The target was a protein from the rotifer Rotaria that contains a replication factor-A protein 1 N-terminal domain, and the sequence used may be just one domain of it. The site lay mostly on its beta strands and the loops beside them, a surface that mixed greasy side chains with charged and polar ones. The binder was a nanobody of 121 residues, numbered here sequentially rather than by an antibody scheme.

Target sequence: MHDVFISDRFNMSGQRLTTGALLRYLRGNSSEKAILQVVGIKTIDSKTDDPSVSAKRYRLMLSDGKSTFSSCMLGTQMNQLIEMNSLKENSIVRIDRVMVNAIDKQTGRVMLMLYELEVLQSDSERIGDPVALPLTDIINNGNNNTNRSETNDNNQTSTTTGKKNSC

Starting nanobody: QVQLQESGGGLVQAGGSLRLSCAASGRTISDYTLGWYRQAPGKERELVATITNIGSTNYADSVRGRFTIARDNAKNTVYLQMNSLNPEDTAVYYCNALYVPPTTFEPYQYWGQGTQVTVSS

Every structure and binding effect described here was computed, not measured. A script chose the mutations, and each step was compared with the reference, the best design up to that point.

The first step was Asn58Leu in the nanobody's CDR2, where asparagine lay against the target's Arg97 and Met99. The leucine form was predicted to perform better than the starting design and became the reference. The pose shifted, and leucine kept both neighbours while also reaching target Tyr115. Methionine, tyrosine and the stem of an arginine offer plenty of nonpolar surface, which probably suited leucine better than an amide.

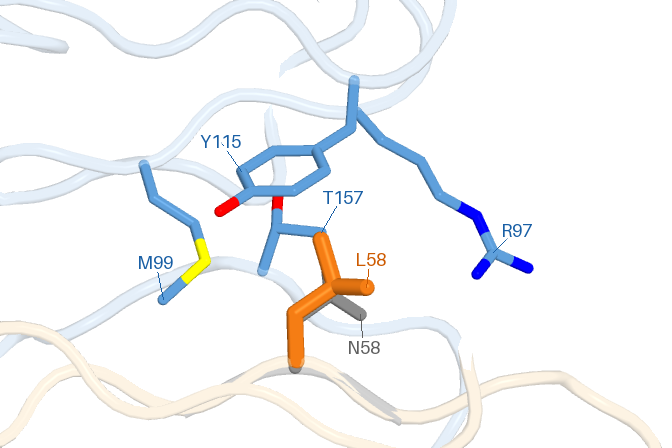
Asn58Leu near target Arg97, Met99 and Tyr115, with the old binder laid onto the new pose, the old side chain in gray, the new one in orange and target residues in blue. Only one of the repeated predictions is pictured each time, with dashes for its possible hydrogen bonds; the text goes by what most predictions agree on, which may be fewer bonds.

Next came Asn53Gln + Pro102Tyr. In CDR2, Asn53 rested on target Ala102 and hydrogen bonded to its backbone, while its own backbone bonded to target Asn101. In CDR3, Pro102 touched target Asp104 and made a backbone hydrogen bond to Arg109. This binder was a weaker predicted hit than the reference. Glutamine kept only the bond to Ala102, and tyrosine lay against target Ile103, Asp104 and Arg109 without the backbone bond. The pose moved, and the binder's Thr52 and Ile54 lost hold of target Val100. Either mutation could have been responsible.

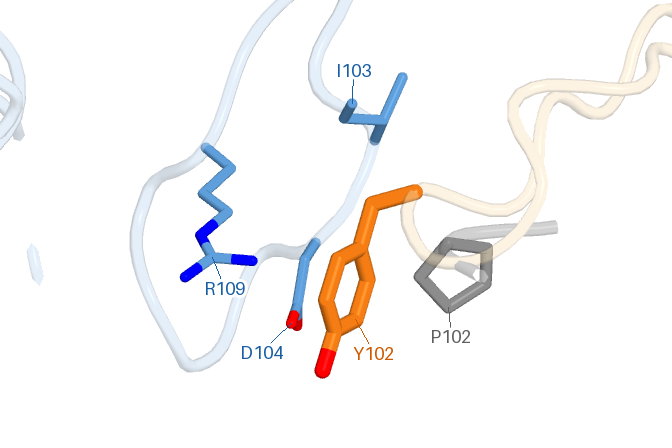
Pro102Tyr with target Ile103, Asp104 and Arg109.

Ile51Val + Gly55Asn changed two CDR2 residues, of which Ile51 only grazed target Met99 and Gly55 had no lasting contact. Predicted binding came out about equal to the reference, so neither was kept. Neither new side chain settled on the target, which likely explains the indifference.

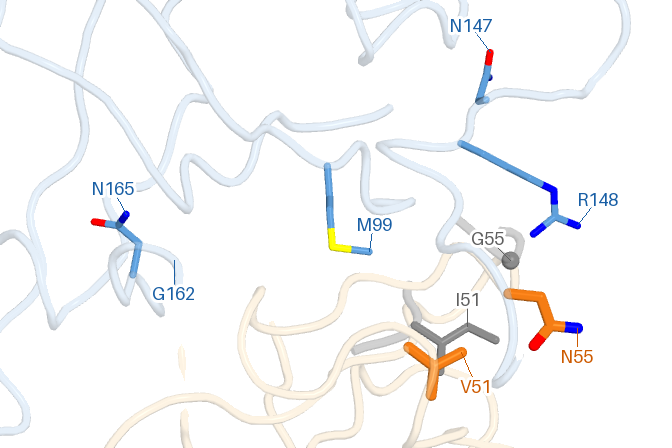
Gly55Asn and Ile51Val, with target Met99, Asn147 and Arg148 among the residues drawn.

Gln109Asn shortened a CDR3 residue whose backbone paired with the backbone of target Lys47 and Asp49. It left the modelled hold on the target as it was, and the reference stood. Asparagine preserved the pairing and touched target Thr48. Bonds between main chains can often tolerate such a similar side chain.

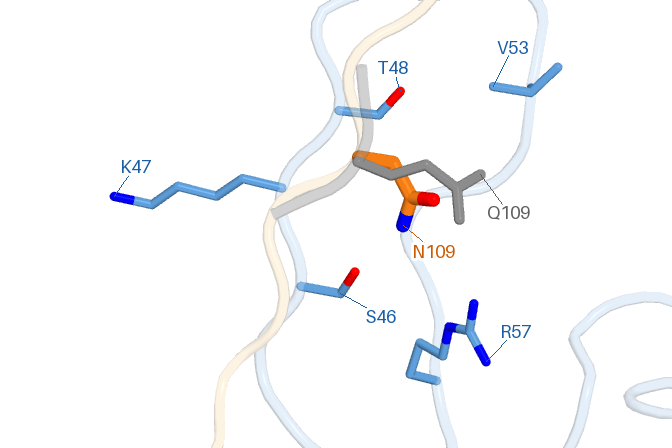
Gln109Asn beside target Ser46, Lys47, Thr48, Val53 and Arg57.

The following step combined Thr52Gln + Tyr108Trp. Thr52 in CDR2 sat on target Met99, Val100 and Asn101 and hydrogen bonded to the Val100 backbone, while Tyr108 in CDR3 leaned on target Lys47. For predicted binding, the pair was harmful. Glutamine kept the hydrogen bond and added one to Asn101 but no longer packed against Val100, and tryptophan stayed on Lys47. The pose shifted, breaking the salt bridge from binder Arg45 to target Asp50, though binder Asp61 found one with target Lys33. The larger side chains may have unseated the binder, but their effects could not be separated.

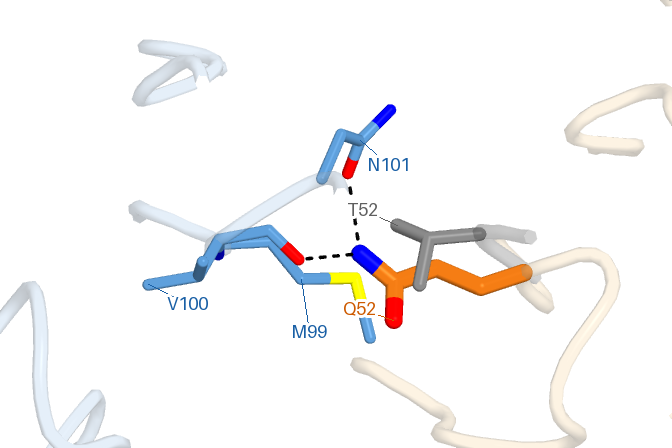
Thr52Gln against target Met99, Val100 and Asn101.

Val100Ile + Pro107Ala both fell in CDR3. The binder's Val100 touched target Ile103 and Met111. Pro107 nestled among target Ile44, Ser46, Arg57 and Met73, with backbone hydrogen bonds to Ser46 and Lys47. The double mutant was predicted to outperform the reference and replaced it. Isoleucine now met target Met73, Met111 and Met113, while alanine gave up proline's packing and paired its backbone with target Asp45 and Lys47.

Both changes made chemical sense, although neither was tested alone. Isoleucine brought an extra carbon to a cluster of methionines, and alanine restored the backbone NH that proline lacks, which probably let CDR3 pair further along the target's strand.

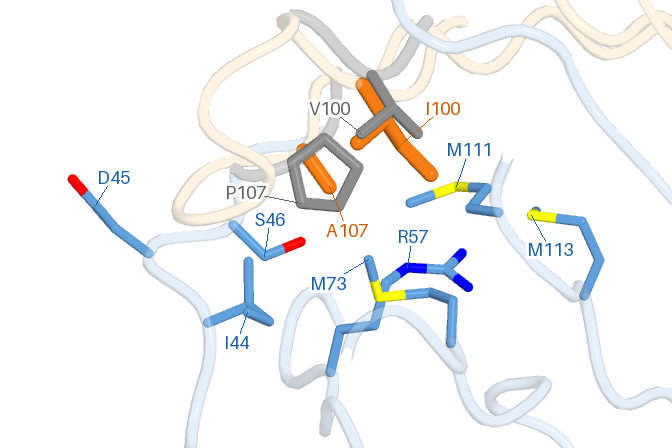
Pro107Ala and Val100Ile among target Ile44, Asp45, Ser46, Arg57, Met73, Met111 and Met113.

Asn53Ile put a hydrocarbon in place of the amide that bonded to the backbone of target Ala102. The resulting binder was computed to be a weaker hit than the reference. Isoleucine touched target Ala102 and Lys105, but the hydrogen bonds to Asn101 and Ala102 disappeared, as did the one from binder Thr52 to target Val100. Asparagine seemed to help hold this part of CDR2 against the strand in a way that packing could not replace.

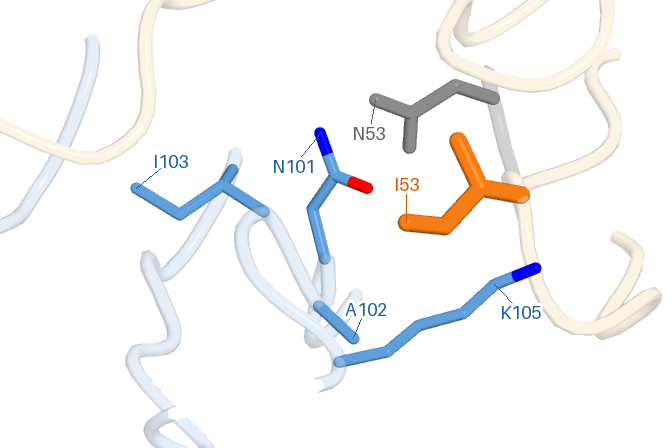
Asn53Ile near target Asn101, Ala102, Ile103 and Lys105.

Gln109Asn then returned on the newer reference, where glutamine also hydrogen bonded to target Arg57 and, through its backbone, to Thr48. Predicted binding again came out about equal, and glutamine stayed. Asparagine traded those bonds for simple contact with Thr48 but still paired with target Lys47 and Asp49, suggesting that the main chain did most of the work.

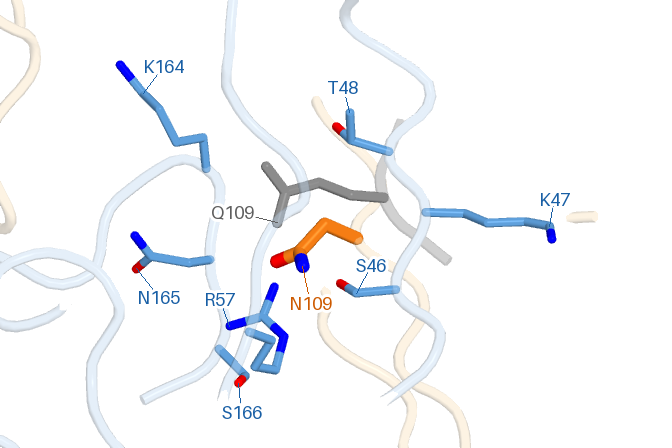
Gln109Asn with target Ser46, Lys47, Thr48 and Arg57.

Tyr59Phe removed a hydroxyl from a CDR2 residue whose backbone bonded to target Arg97. The predicted grip was unchanged, and the mutation was not kept. Phenylalanine made the same backbone bond, so the hydroxyl apparently contributed little.

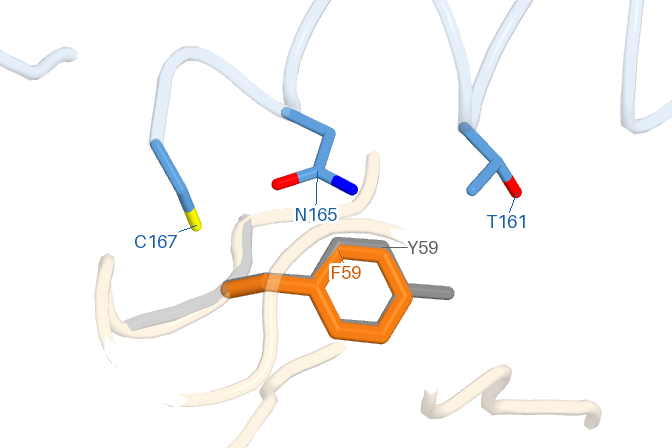
Tyr59Phe, with the old binder laid onto the new pose and target Thr161, Asn165 and Cys167 drawn.

Asn53Asp + Ile100Arg introduced charges where Asn53 bonded to target Asn101 and Ala102 and where Ile100 sat among the methionines. For predicted binding, this was very harmful. No reliable pose emerged, so any explanation rests on chemistry alone. Aspartate cannot normally donate a side-chain hydrogen bond as asparagine does, and arginine would have brought a long, charged group into a greasy patch.

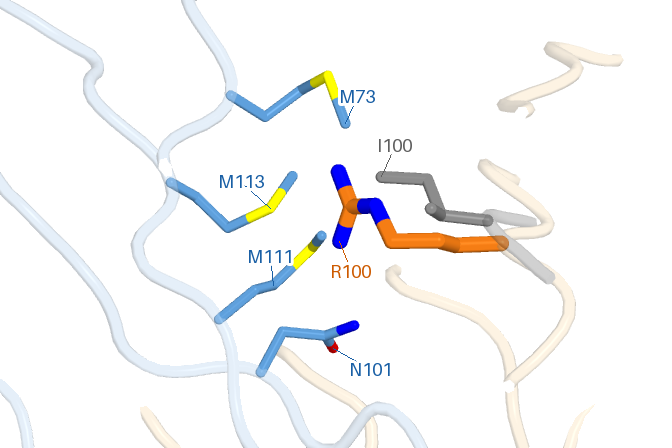
Ile100Arg laid onto the earlier design's pose, near target Met73, Asn101, Met111 and Met113.

Asn53Ser + Ile100Ala shrank the same two residues, the one by target Ala102 and the one on the methionines. This form was predicted to perform far worse than the reference. Serine still hydrogen bonded to target Asn101 and the Ala102 backbone, though it no longer packed there. Alanine merely brushed target Arg59, Met73, Ile103 and Met111, and other CDR3 hydrogen bonds fell away. An underfilled methionine patch was a plausible cause, but serine may have shared the blame.

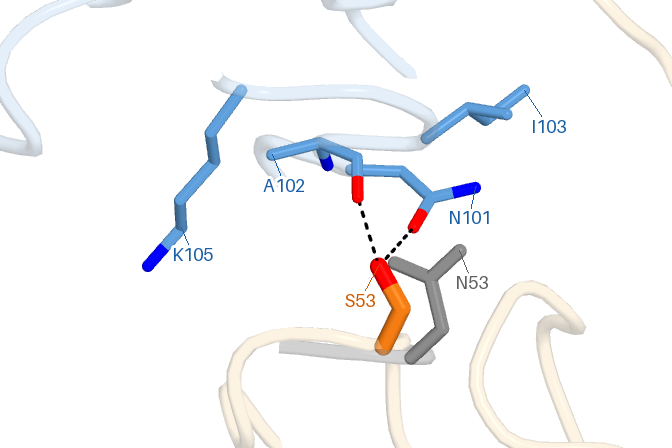
Asn53Ser beside target Asn101, Ala102, Ile103 and Lys105.

Leu58Phe revisited the CDR2 residue lying on target Arg97, Met99 and Tyr115. The phenylalanine binder was a stronger predicted hit and became the reference. The ring had the same partners, and binder Ser56 now touched Met99 too, although binder Asp61 came near the like-charged target Glu116. A broad aromatic face probably covered this patch more fully, continuing the trend from asparagine to leucine.

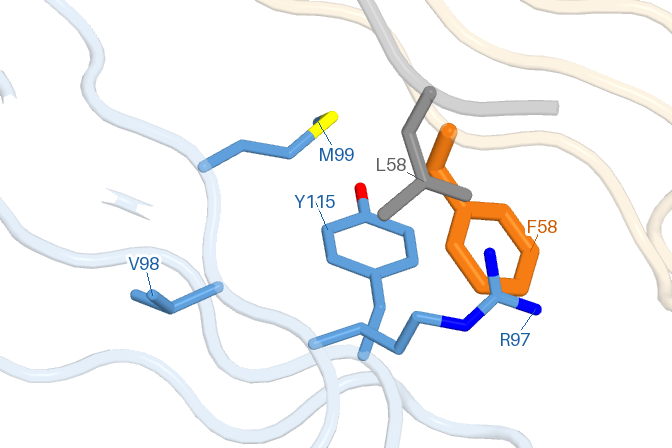
Leu58Phe against target Arg97, Val98, Met99 and Tyr115.

Ser56Val altered a CDR2 serine that touched target Met99 and hydrogen bonded to the backbone of target Val100. With valine, computed binding came out weaker than for the reference. The Met99 contact survived but the hydrogen bond did not. Even next to a methionine, a hydroxyl that satisfied the target's backbone seemed worth more than added hydrocarbon.

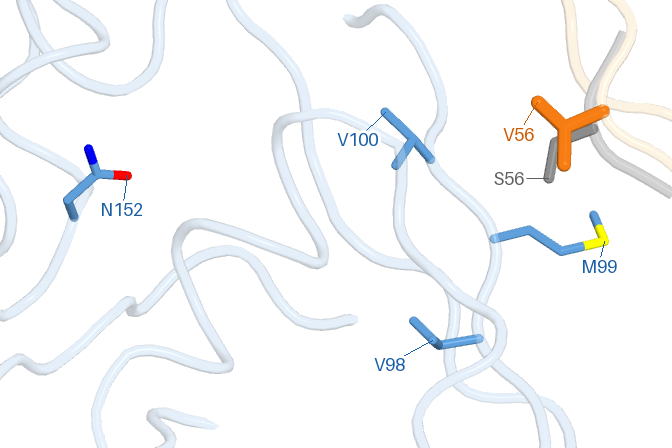
Ser56Val near target Val98, Met99 and Val100.

Gly55Ser gave a side chain to the neighbouring glycine, which had no regular partner on the target. It left the predicted hold where it had been and was not adopted. Serine found no partner either, and a new salt bridge from binder Asp31 to target Lys105 brought no evident gain.

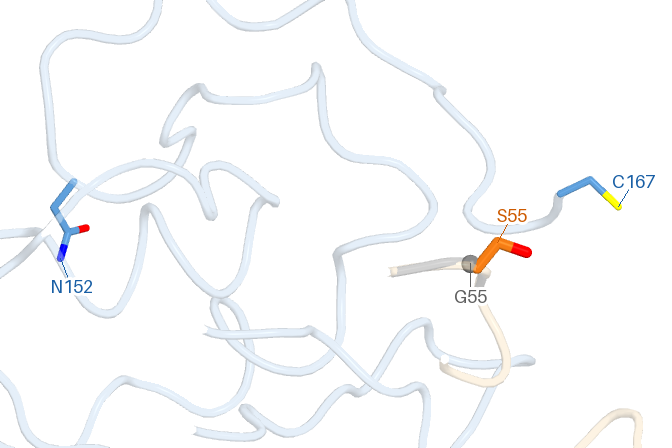
Gly55Ser, with target Asn152 and Cys167 drawn.

Tyr108Ser removed the CDR3 ring that lay on target Lys47. For modelled binding, the mutation was harmful. Serine still touched the lysine, but the pose shifted. Binder Thr104 lost a hydrogen bond to target Arg59, and binder Phe105 lost its backbone pairing with target Asp45. The tyrosine may have been bracing the loop as well as covering the lysine.

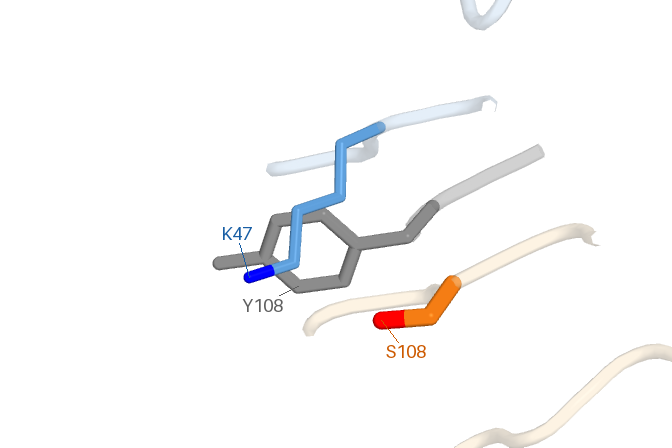
Tyr108Ser next to target Lys47.

Asn53Gln + Ser56Leu lengthened two CDR2 side chains that bonded to the target's backbone, at Ala102 and Val100 respectively. This form was predicted to fare far worse than the reference. Glutamine retained only the Ala102 bond, leucine only the contact with target Met99, and binder Thr52 also let go of target Val100. Much of the bonding along this strand thus came undone together, which may explain the size of the drop.

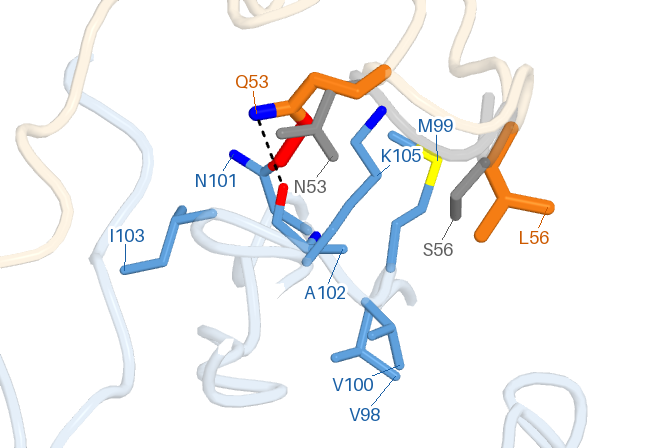
Asn53Gln and Ser56Leu along the target stretch from Val98 to Ile103, with Lys105.

Tyr108Leu put a branched, nonpolar side chain in place of the ring on target Lys47. This binder was a weaker predicted hit than the reference. Leucine kept the lysine contact, yet the bonds from binder Thr104 to target Arg59 and from binder Phe105 to target Asp45 were lost, just as with serine. Greasiness alone was apparently not enough to support the loop.

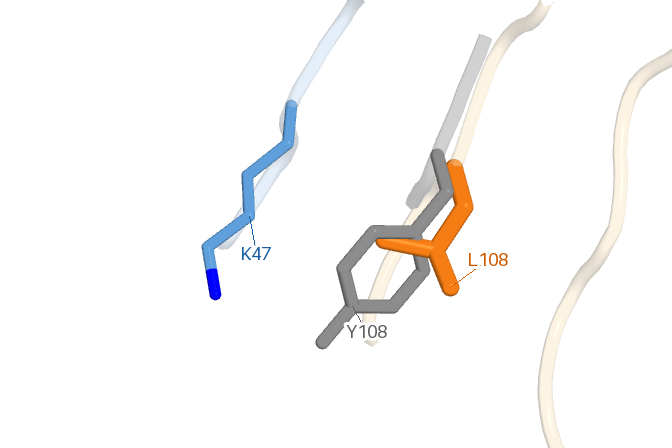
Tyr108Leu next to target Lys47.

The best design overall was the reference established by Leu58Phe. It differed from the start by Asn58Phe + Val100Ile + Pro107Ala, had a confidently modelled interface, and was predicted to bind far better than the starting nanobody.

Final nanobody: QVQLQESGGGLVQAGGSLRLSCAASGRTISDYTLGWYRQAPGKERELVATITNIGSTFYADSVRGRFTIARDNAKNTVYLQMNSLNPEDTAVYYCNALYIPPTTFEAYQYWGQGTQVTVSS

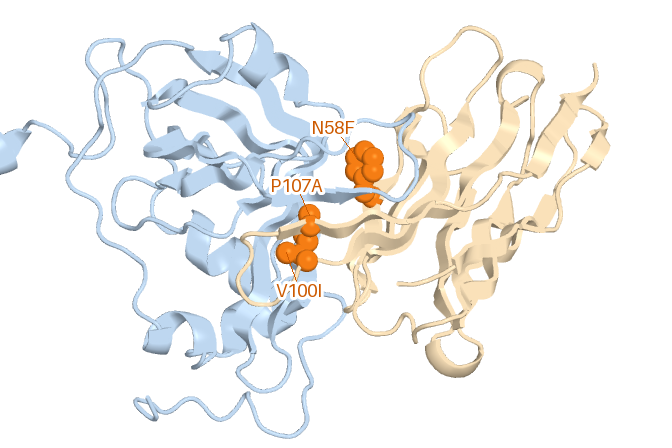
The whole final complex, with the target in pale blue, the binder in pale orange and the side chains that differ from the start as orange spheres.

Taken together, the predictions favored a binder that covered two greasy patches and hydrogen bonded to the strands beside them. Binder position 58 did best with an aromatic ring over target Arg97, Met99 and Tyr115. At binder position 100 the favored residue was isoleucine, against target Met73 and Met111, together with alanine at 107 to pair with the backbone of target Asp45 and Lys47. Binder Tyr108 was worth keeping on that lysine, while position 109 contributed mainly through its backbone.

In CDR2, the predictions favored the short polar side chains of Thr52, Asn53 and Ser56, which bonded to the target's backbone at Val100 and Ala102. Conservative changes at binder positions 51, 55 and 59 made little difference. The clearest things to avoid were hydrocarbon side chains at 53 or 56 and serine or leucine at 108. Longer side chains at 52 or 53, and a charged or tiny one at 100, also looked unfavorable, though these were only ever tried alongside another mutation.